Engineer: An exposed phenylalanine sits among the helices of this site on our target, a Gram-negative pili assembly chaperone from Prochlorococcus.

The target sequence is MNKSLFSYSESIVLSLCKEIEFIKIRSKNINLTLKTCQNKSLSKRLKLELDKLNKNRLKIINITESMFNTNSHDLSLEFLLEMAKRSSTYQQI

The starting 65-residue minibinder is SKMREVFKIIFRLLYILAQVERIERQLGDGSSPGLKRATRRAKEATFRILMANLKLVDEDDRAED

A model of the two together, with the target as the first chain:
């Protein structure tokens, strides 16, 4: 197919979608571990990792919003934005 | 797991949506109105299926609360 067009637009969108999947799955596993963790040092490190994951999610939201504002006809960007916004990593601890 | 299987479907549908959008951008003023309408309908239908799959991911998250 048209590799150059895929590499330019589609590759970025698929890559960001994959990053959101990683953030969501890793955050879920960390939150499950935190429910039973009694080691205060490990709990602190896990909470710092959740914060880093959320910061990365917010960066993806910002990037996607910027691309959407310049390409407002692209529903693939609209979907990516919705998915990133719905993939909250933070629960009040 | 089930969430990863849903994401596999999302990745394939997202690739299809991006390809339909590429085709839509390549349609010029000389393209038939029927072809333009069909392309727009395919784009919108794929987006609806994507949003339905995203709802499955959201439901899996709520079950863990």
């Amino acid at each position: 197919m048209n590799k150059s067009l895929f590499s330019y637009s589609e590759s970025i969108v698929l890559s960001l979608c994959k990053e959101i999947e990683f953030i969501k799955i890793r955050s879920k596993n960390i939150n499950l571990t935190l429910k039973t963790c009694q080691n205060k040092s490990l709990s602190k490190r896990l909470k710092l990792e959740l914060d880093k994951l959320n910061k990365n999610r917010l960066k993806i939201i910002n990037i996607t919003e910027s691309m959407f504002n310049t390409n407002s006809h692209d529903l693939s960007l609209e979907f990516l934005l919705e998915m990133a916004k719905r993939s909250s990593t933070y629960q009040q601890i | 797991s089930k969430m990863r299987e849903v994401f596999k479907i999302i990745f394939r549908l997202l690739y299809i949506l991006a390809q339909v959008e590429r085709i839509e951008r390549q349609l010029g003023d000389g393209s038939s109105p029927g072809l333009k309408r069909a392309t727009r309908r395919a784009k919108e239908a794929t987006f609806r299926i994507l949003m339905a799959n995203l709802k499955l991911v959201d439901e899996d998250d709520r079950a863990e609360d």

How do they meet?

Analyst: Every structure and binding effect here is a computational prediction, with no experimental measurement behind it. That phenylalanine, target Phe79, touches Ile10 on the binder's first helix and Phe47, Leu50, Met51 and Leu54 on its second. Each step edits the incumbent, the best binder so far.

Engineer: What happens with lysine 55 to aspartate and aspartate 65 to glutamine?

Analyst: Predicted affinity rises, and both edits enter the incumbent. Lys55 has no steady contact, whereas Asp55 forms a salt bridge from the second helix to target Arg86. Terminal position 65 stays free either way, so 55 is the likelier contributor, though the pairing leaves that open.

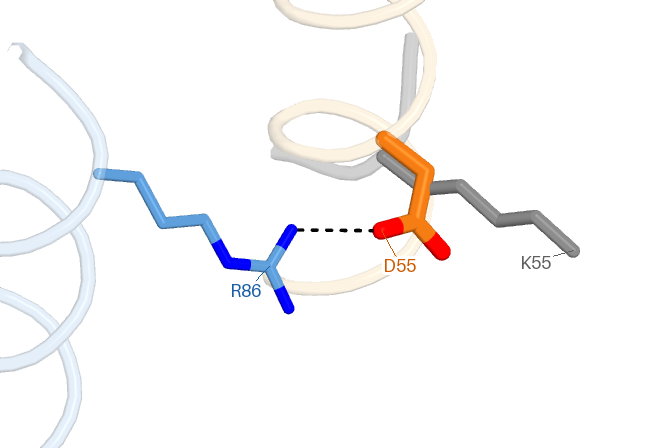
Lysine 55 to aspartate beside target Arg86, with the old side chain gray, the new one orange and target residues blue. Dashes in these pictures mark polar contacts in a single prediction; the text follows the consensus of the predictions, so the two can differ.

Engineer: And aspartate 55 to methionine?

Analyst: Predicted binding is essentially unchanged, so Asp55 stays. Methionine rests against target Arg86 instead of pairing with its charge, which suggests that packing can substitute for this salt bridge.

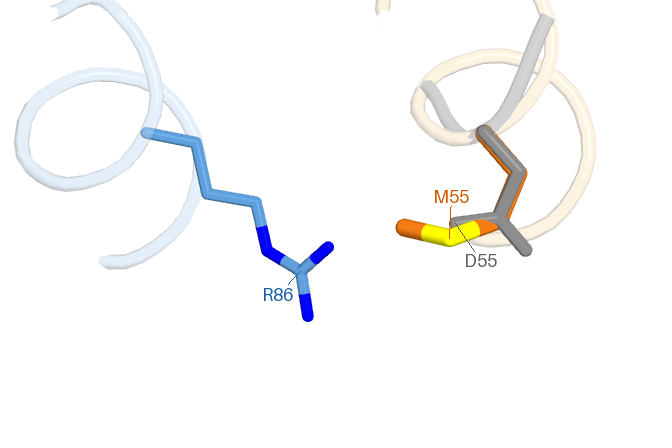
Aspartate 55 to methionine beside target Arg86.

Engineer: What about glutamate 21 to valine with arginine 25 to lysine?

Analyst: The pair underperforms the incumbent in silico. Binder Glu21, on the first helix, hydrogen-bonds to target Ser76 and the backbone of Leu75 and Ser76, despite the like charge of nearby Asp74. Binder Arg25 bridges to target Glu10 and Asp74. Neither replacement holds a steady contact, so either loss could matter.

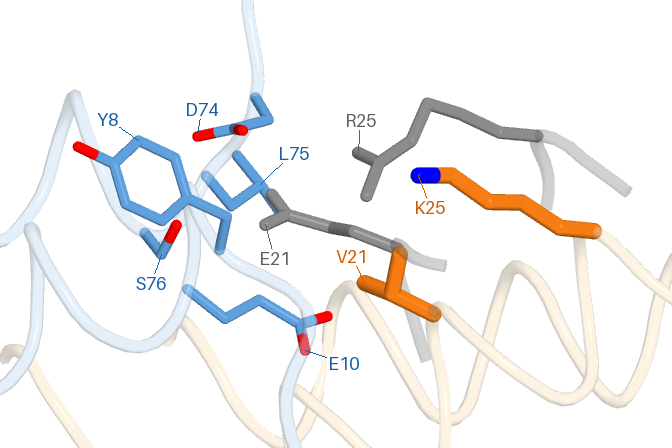
Glutamate 21 to valine and arginine 25 to lysine, with target Glu10, Asp74, Leu75 and Ser76.

Engineer: How does aspartate 58 to tyrosine fare?

Analyst: Predicted affinity falls. Asp58, on the binder's second helix, forms a salt bridge with target Arg86, while the neutral tyrosine finds no lasting partner. Losing that charge pair probably explains the decline.

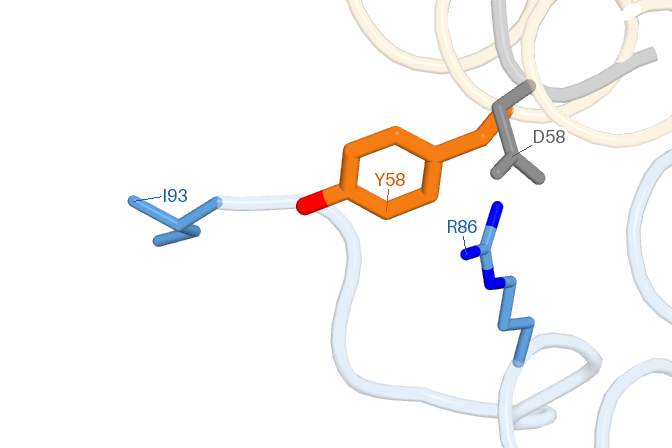
Aspartate 58 to tyrosine, with target Arg86 and Ile93.

Engineer: Suppose we combine arginine 4 to valine and leucine 17 to proline.

Analyst: Predicted binding is far weaker, with no reliable bound arrangement. In the incumbent, Arg4 only grazes target Ile25, while Leu17 lies against target Leu75 and Ser76. Proline lacks a backbone amide hydrogen and may disrupt the first helix, although its effect isn't isolated.

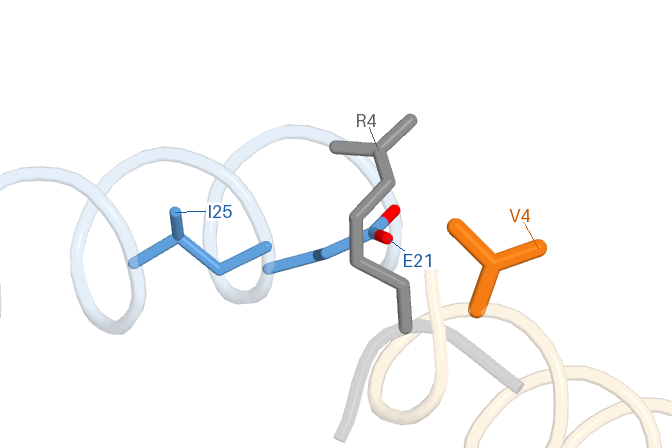
Arginine 4 to valine, overlaid on the earlier pose, with target Glu21 and Ile25.

Engineer: What comes of arginine 25 to leucine plus aspartate 55 to threonine?

Analyst: Predicted affinity decreases. Binder Leu25 reaches target Phe6 but gives up the salt bridges to Glu10 and Asp74, and binder Thr55 only brushes target Arg86. The added nonpolar contact apparently cannot repay the charge pairs lost across both helices.

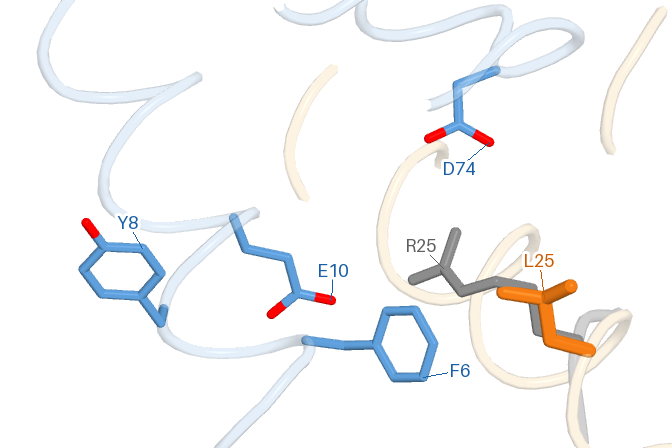
Arginine 25 to leucine, with target Phe6, Tyr8, Glu10 and Asp74.

Engineer: And glutamate 21 to aspartate with leucine 54 to lysine?

Analyst: Predicted affinity falls steeply, and the binder cannot be placed with confidence. Aspartate keeps the charge but may be too short for binder Glu21's hydrogen bonds. Lysine puts a charge where Leu54 nestles among target Phe79, Glu82, Met83 and Arg86. Either could be responsible.

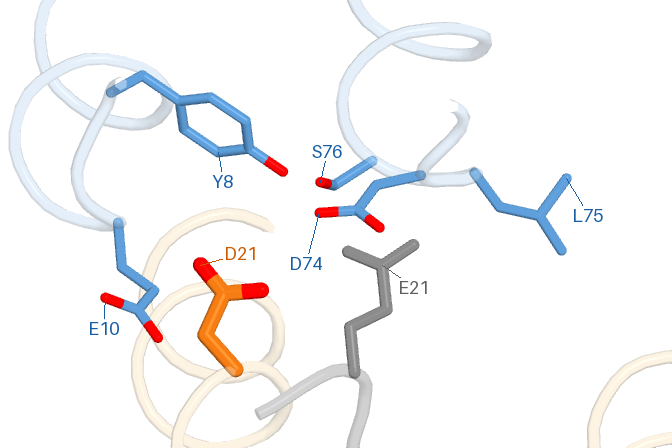
Glutamate 21 to aspartate, overlaid on the earlier pose, with target Asp74, Leu75 and Ser76.

Engineer: How about glutamate 21 to phenylalanine and glutamate 64 to glutamine?

Analyst: This step underperforms in silico. Binder Phe21 leans on target Glu10 but cannot supply the hydrogen bonds to Leu75 and Ser76, and binder Arg25 loses target Asp74. Position 64 trades a faint touch on target Lys35 for packing and a hydrogen bond with Lys28, seemingly too little to compensate.

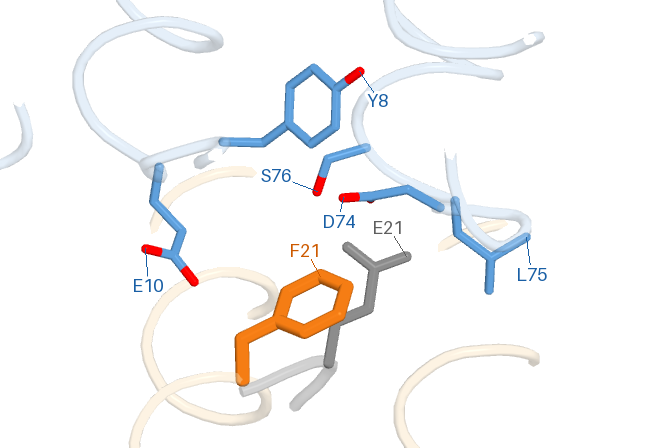
Glutamate 21 to phenylalanine, with target Glu10, Asp74, Leu75 and Ser76.

Engineer: What does leucine 50 to phenylalanine do?

Analyst: It makes predicted binding much weaker. Binder Leu50 sits against target Phe79, and with the larger ring no dependable complex emerges. Since this edit comes alone, I infer that the position has little room for a bulky aromatic.

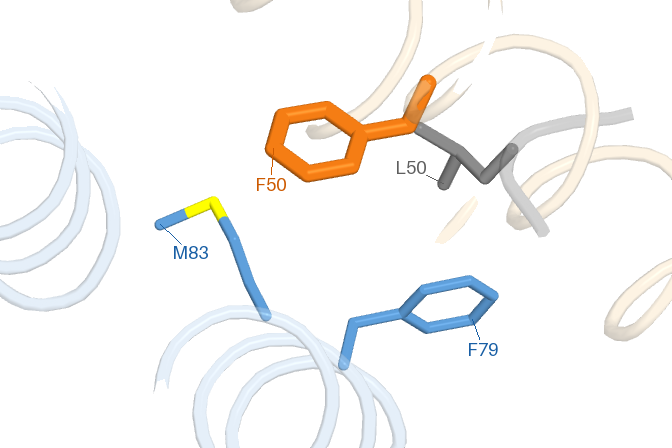
Leucine 50 to phenylalanine, with target Phe79 and Met83.

Engineer: Take glutamate 21 to leucine together with aspartate 58 to tryptophan.

Analyst: Predicted affinity decreases sharply, leaving no trustworthy pose. The edits remove two binder carboxylates, one bonding to target Leu75 and Ser76, the other to Arg86. Losing polar anchors at both ends of the interface is a plausible cause.

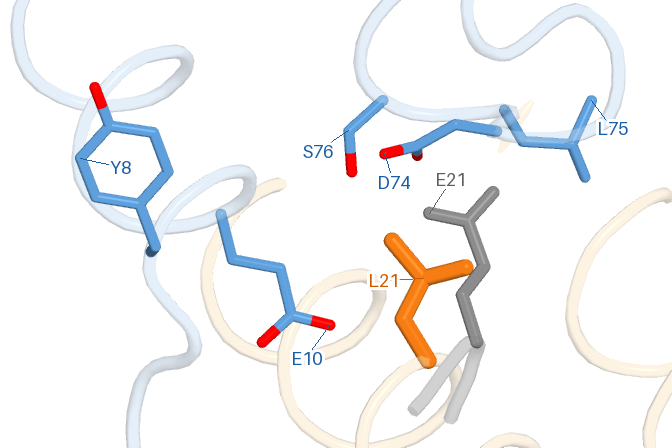
Glutamate 21 to leucine, with target Asp74, Leu75 and Ser76.

Engineer: What about phenylalanine 7 to tyrosine and leucine 54 to glycine?

Analyst: The variant underperforms badly in silico, and its placement is uncertain. Binder Phe7 contacts target Glu21, and tyrosine adds a hydroxyl to that ring. Glycine removes Leu54's packing around target Phe79 and Met83 and may loosen the helix. Their effects can't be separated.

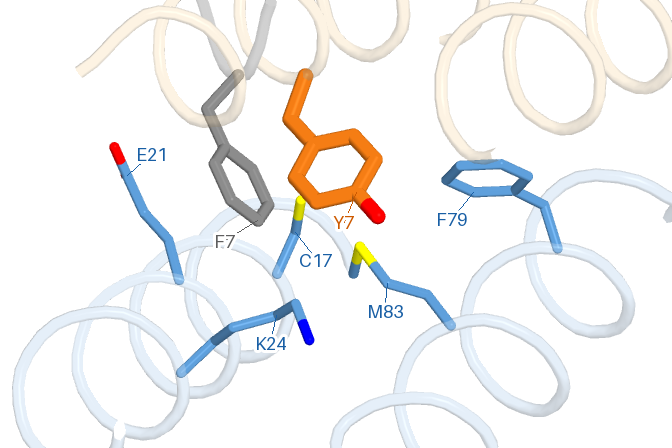
Phenylalanine 7 to tyrosine, overlaid on the earlier pose, with target Glu21, Lys24, Phe79 and Met83.

Engineer: And tyrosine 15 to valine with alanine 18 to leucine?

Analyst: Predicted affinity increases, making this the incumbent. On the first helix, Ala18 touches only target Glu10, whereas Leu18 also reaches target Leu14 and Ser76. Val15 keeps just a trace of tyrosine's contact with target Leu14. Leucine plausibly fills spare space, but the gain belongs to the pair.

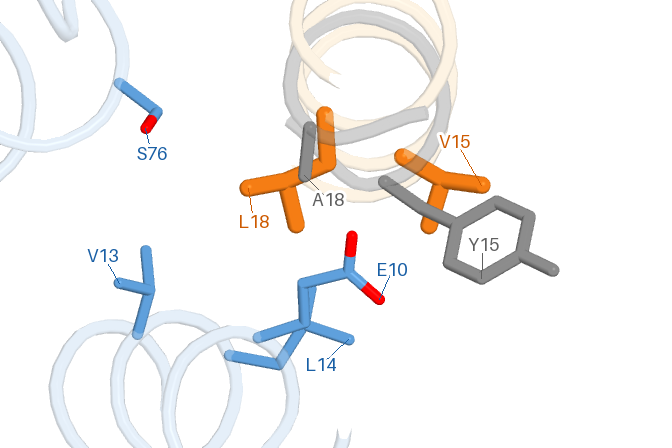
Alanine 18 to leucine and tyrosine 15 to valine, with target Glu10, Val13, Leu14 and Ser76.

Engineer: What follows from aspartate 60 to isoleucine?

Analyst: It outperforms the incumbent in silico and is carried forward. Asp60, late in the second helix, forms a salt bridge with target Lys28, while Ile60 has no steady partner. Elsewhere, binder Leu14 and Leu18 gain target Val13, binder Val15 gains target Leu14, and binder Met3 loses target Lys24. The contacts at position 60 itself don't explain the improvement.

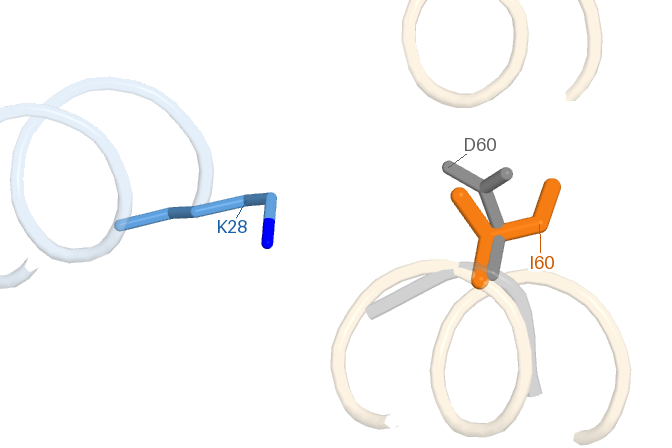
Aspartate 60 to isoleucine, with target Lys28.

Engineer: How do glutamate 21 to tyrosine and leucine 54 to tyrosine fare together?

Analyst: Predicted binding is far weaker. The binder shifts, and neither tyrosine keeps a steady contact, so the hydrogen bonds at target Ser76 and Leu54's packing around target Phe79 disappear. Binder Phe7, Phe11 and Val15 also lose contacts. The rings may not fit the original arrangement.

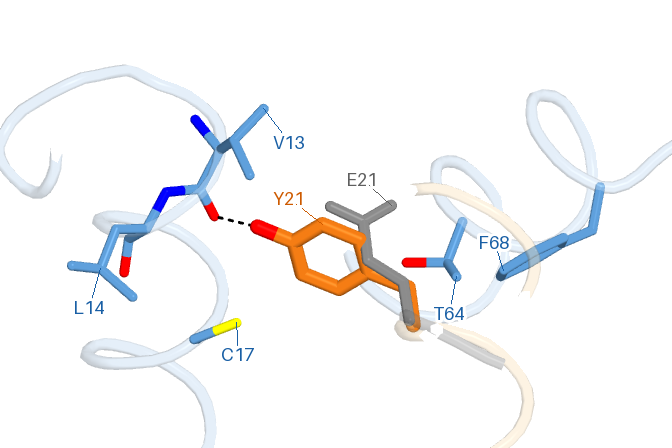
Glutamate 21 to tyrosine, with the old binder overlaid on the new pose and target Val13, Leu14, Cys17, Thr64 and Phe68.

Engineer: What about isoleucine 10 to tryptophan?

Analyst: Predicted affinity falls. Trp10 keeps isoleucine's contact with target Phe79 and adds Met83, but binder Met51 loses target Phe79, and binder Leu14 and Leu18 lose target Val13. The big ring seems to gain its contact at the expense of packing elsewhere.

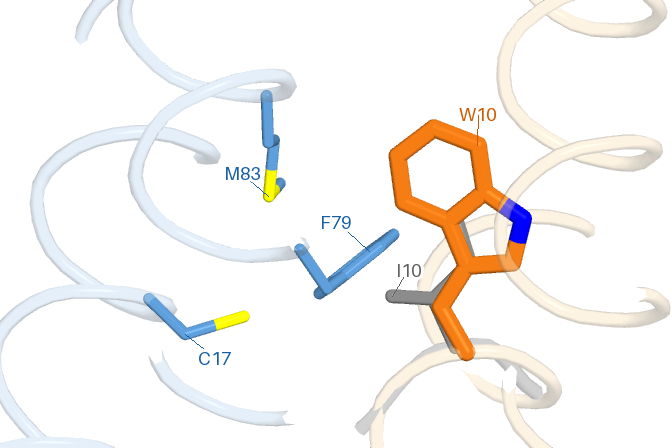
Isoleucine 10 to tryptophan, with target Cys17, Phe79 and Met83.

Engineer: And arginine 4 to glutamate?

Analyst: Predicted affinity holds about level, and the incumbent stands. Binder Arg4 now rests on target Ile25, which glutamate only skims. Neither forms a salt bridge, which may be why reversing the charge matters so little.

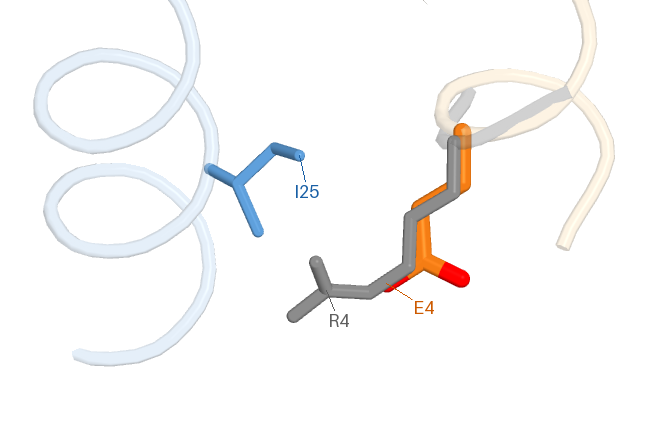
Arginine 4 to glutamate beside target Ile25.

Engineer: What happens with leucine 54 to tryptophan and arginine 62 to phenylalanine?

Analyst: Predicted binding is weaker. Trp54 retains target Met83 and Arg86 but loses Phe79 and Glu82, and the first helix's contacts rearrange. Binder Asp58 gains a bridge to target Lys24, while position 62 stays out of contact. A poorer fit at 54 is the likelier cause, though unproven.

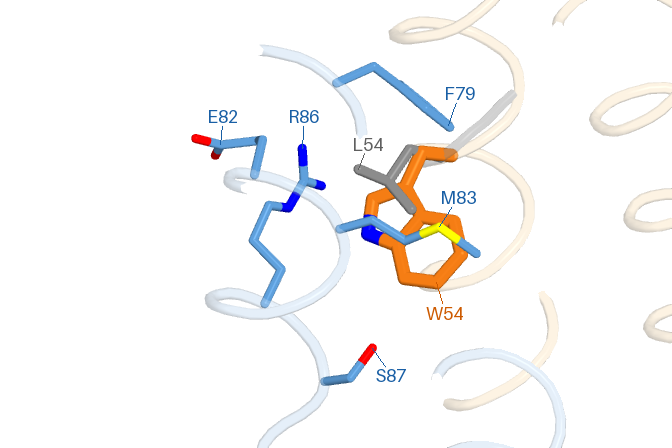
Leucine 54 to tryptophan, with target Phe79, Glu82, Met83 and Arg86.

Engineer: Consider leucine 54 to glutamate with glutamate 59 to lysine.

Analyst: Predicted affinity decreases greatly, and no convincing complex remains. Binder Glu59 has no steady contact to lose. Glutamate at 54 would bring a charge against target Phe79 and Met83, near the like-charged Glu82, which probably hurts, although Lys59 may contribute.

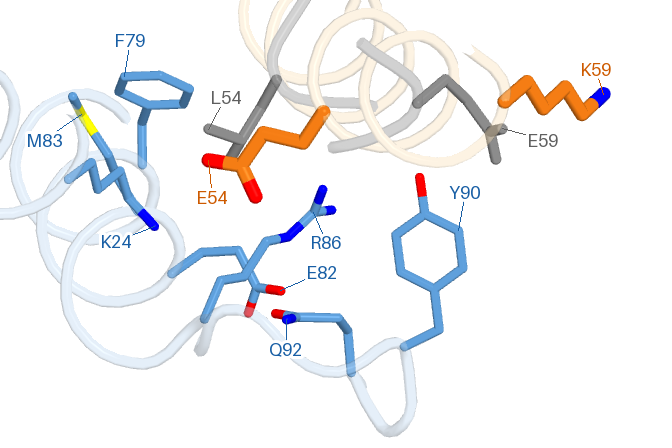
Leucine 54 to glutamate and glutamate 59 to lysine, overlaid on the earlier pose, with target Phe79, Glu82, Met83 and Arg86.

Engineer: What does glutamate 44 to isoleucine do?

Analyst: It roughly ties in silico, so Glu44 stays. Both side chains merely brush target Leu75 from the second helix, suggesting a peripheral position.

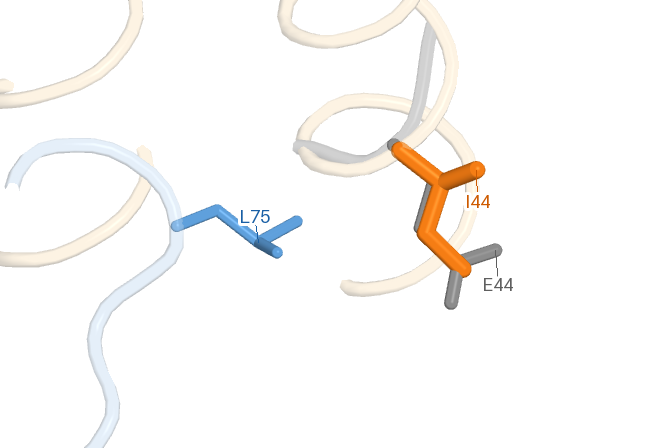
Glutamate 44 to isoleucine beside target Leu75.

Engineer: Which design is best overall?

Analyst: The one carrying tyrosine 15 to valine, alanine 18 to leucine, lysine 55 to aspartate, aspartate 60 to isoleucine and aspartate 65 to glutamine. Its predicted binding is far stronger than the start's, and its interface is modelled with confidence.

Its sequence is SKMREVFKIIFRLLVILLQVERIERQLGDGSSPGLKRATRRAKEATFRILMANLDLVDEIDRAEQ

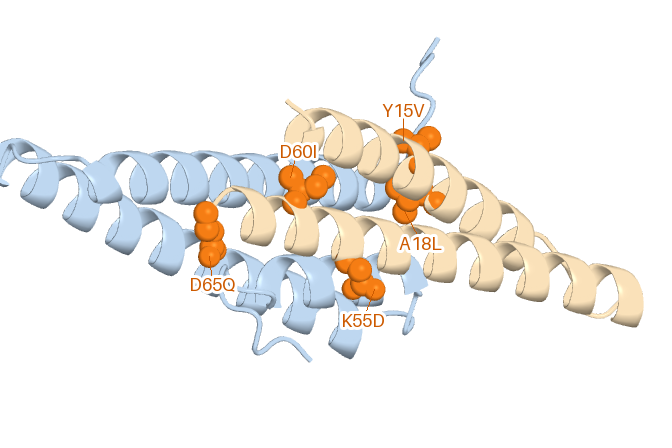
The final complex, with the target pale blue, the binder pale orange and side chains that differ from the start as orange spheres.

Engineer: So what does this target want from a binder?

Analyst: The predictions favor medium-sized aliphatic side chains around target Phe79, namely binder Ile10, Leu50 and Leu54. They also favor Leu18 paired with Val15 against the target helix bearing Val13 and Leu14, and isoleucine over aspartate at binder position 60, for unclear reasons.

Polar anchors flank that core. The favored binder keeps Glu21 for hydrogen bonds to target Leu75 and Ser76, Arg25 for target Glu10, and Asp58 for target Arg86. Binder position 55 accepts aspartate or methionine, and positions 4 and 44 tolerate the single edits tried.

The predictions argue against large rings at binder positions 10, 50 and 58. They also disfavor proline at 17 and every replacement tried for Glu21, Arg25 or Leu54, though that evidence comes only from paired edits.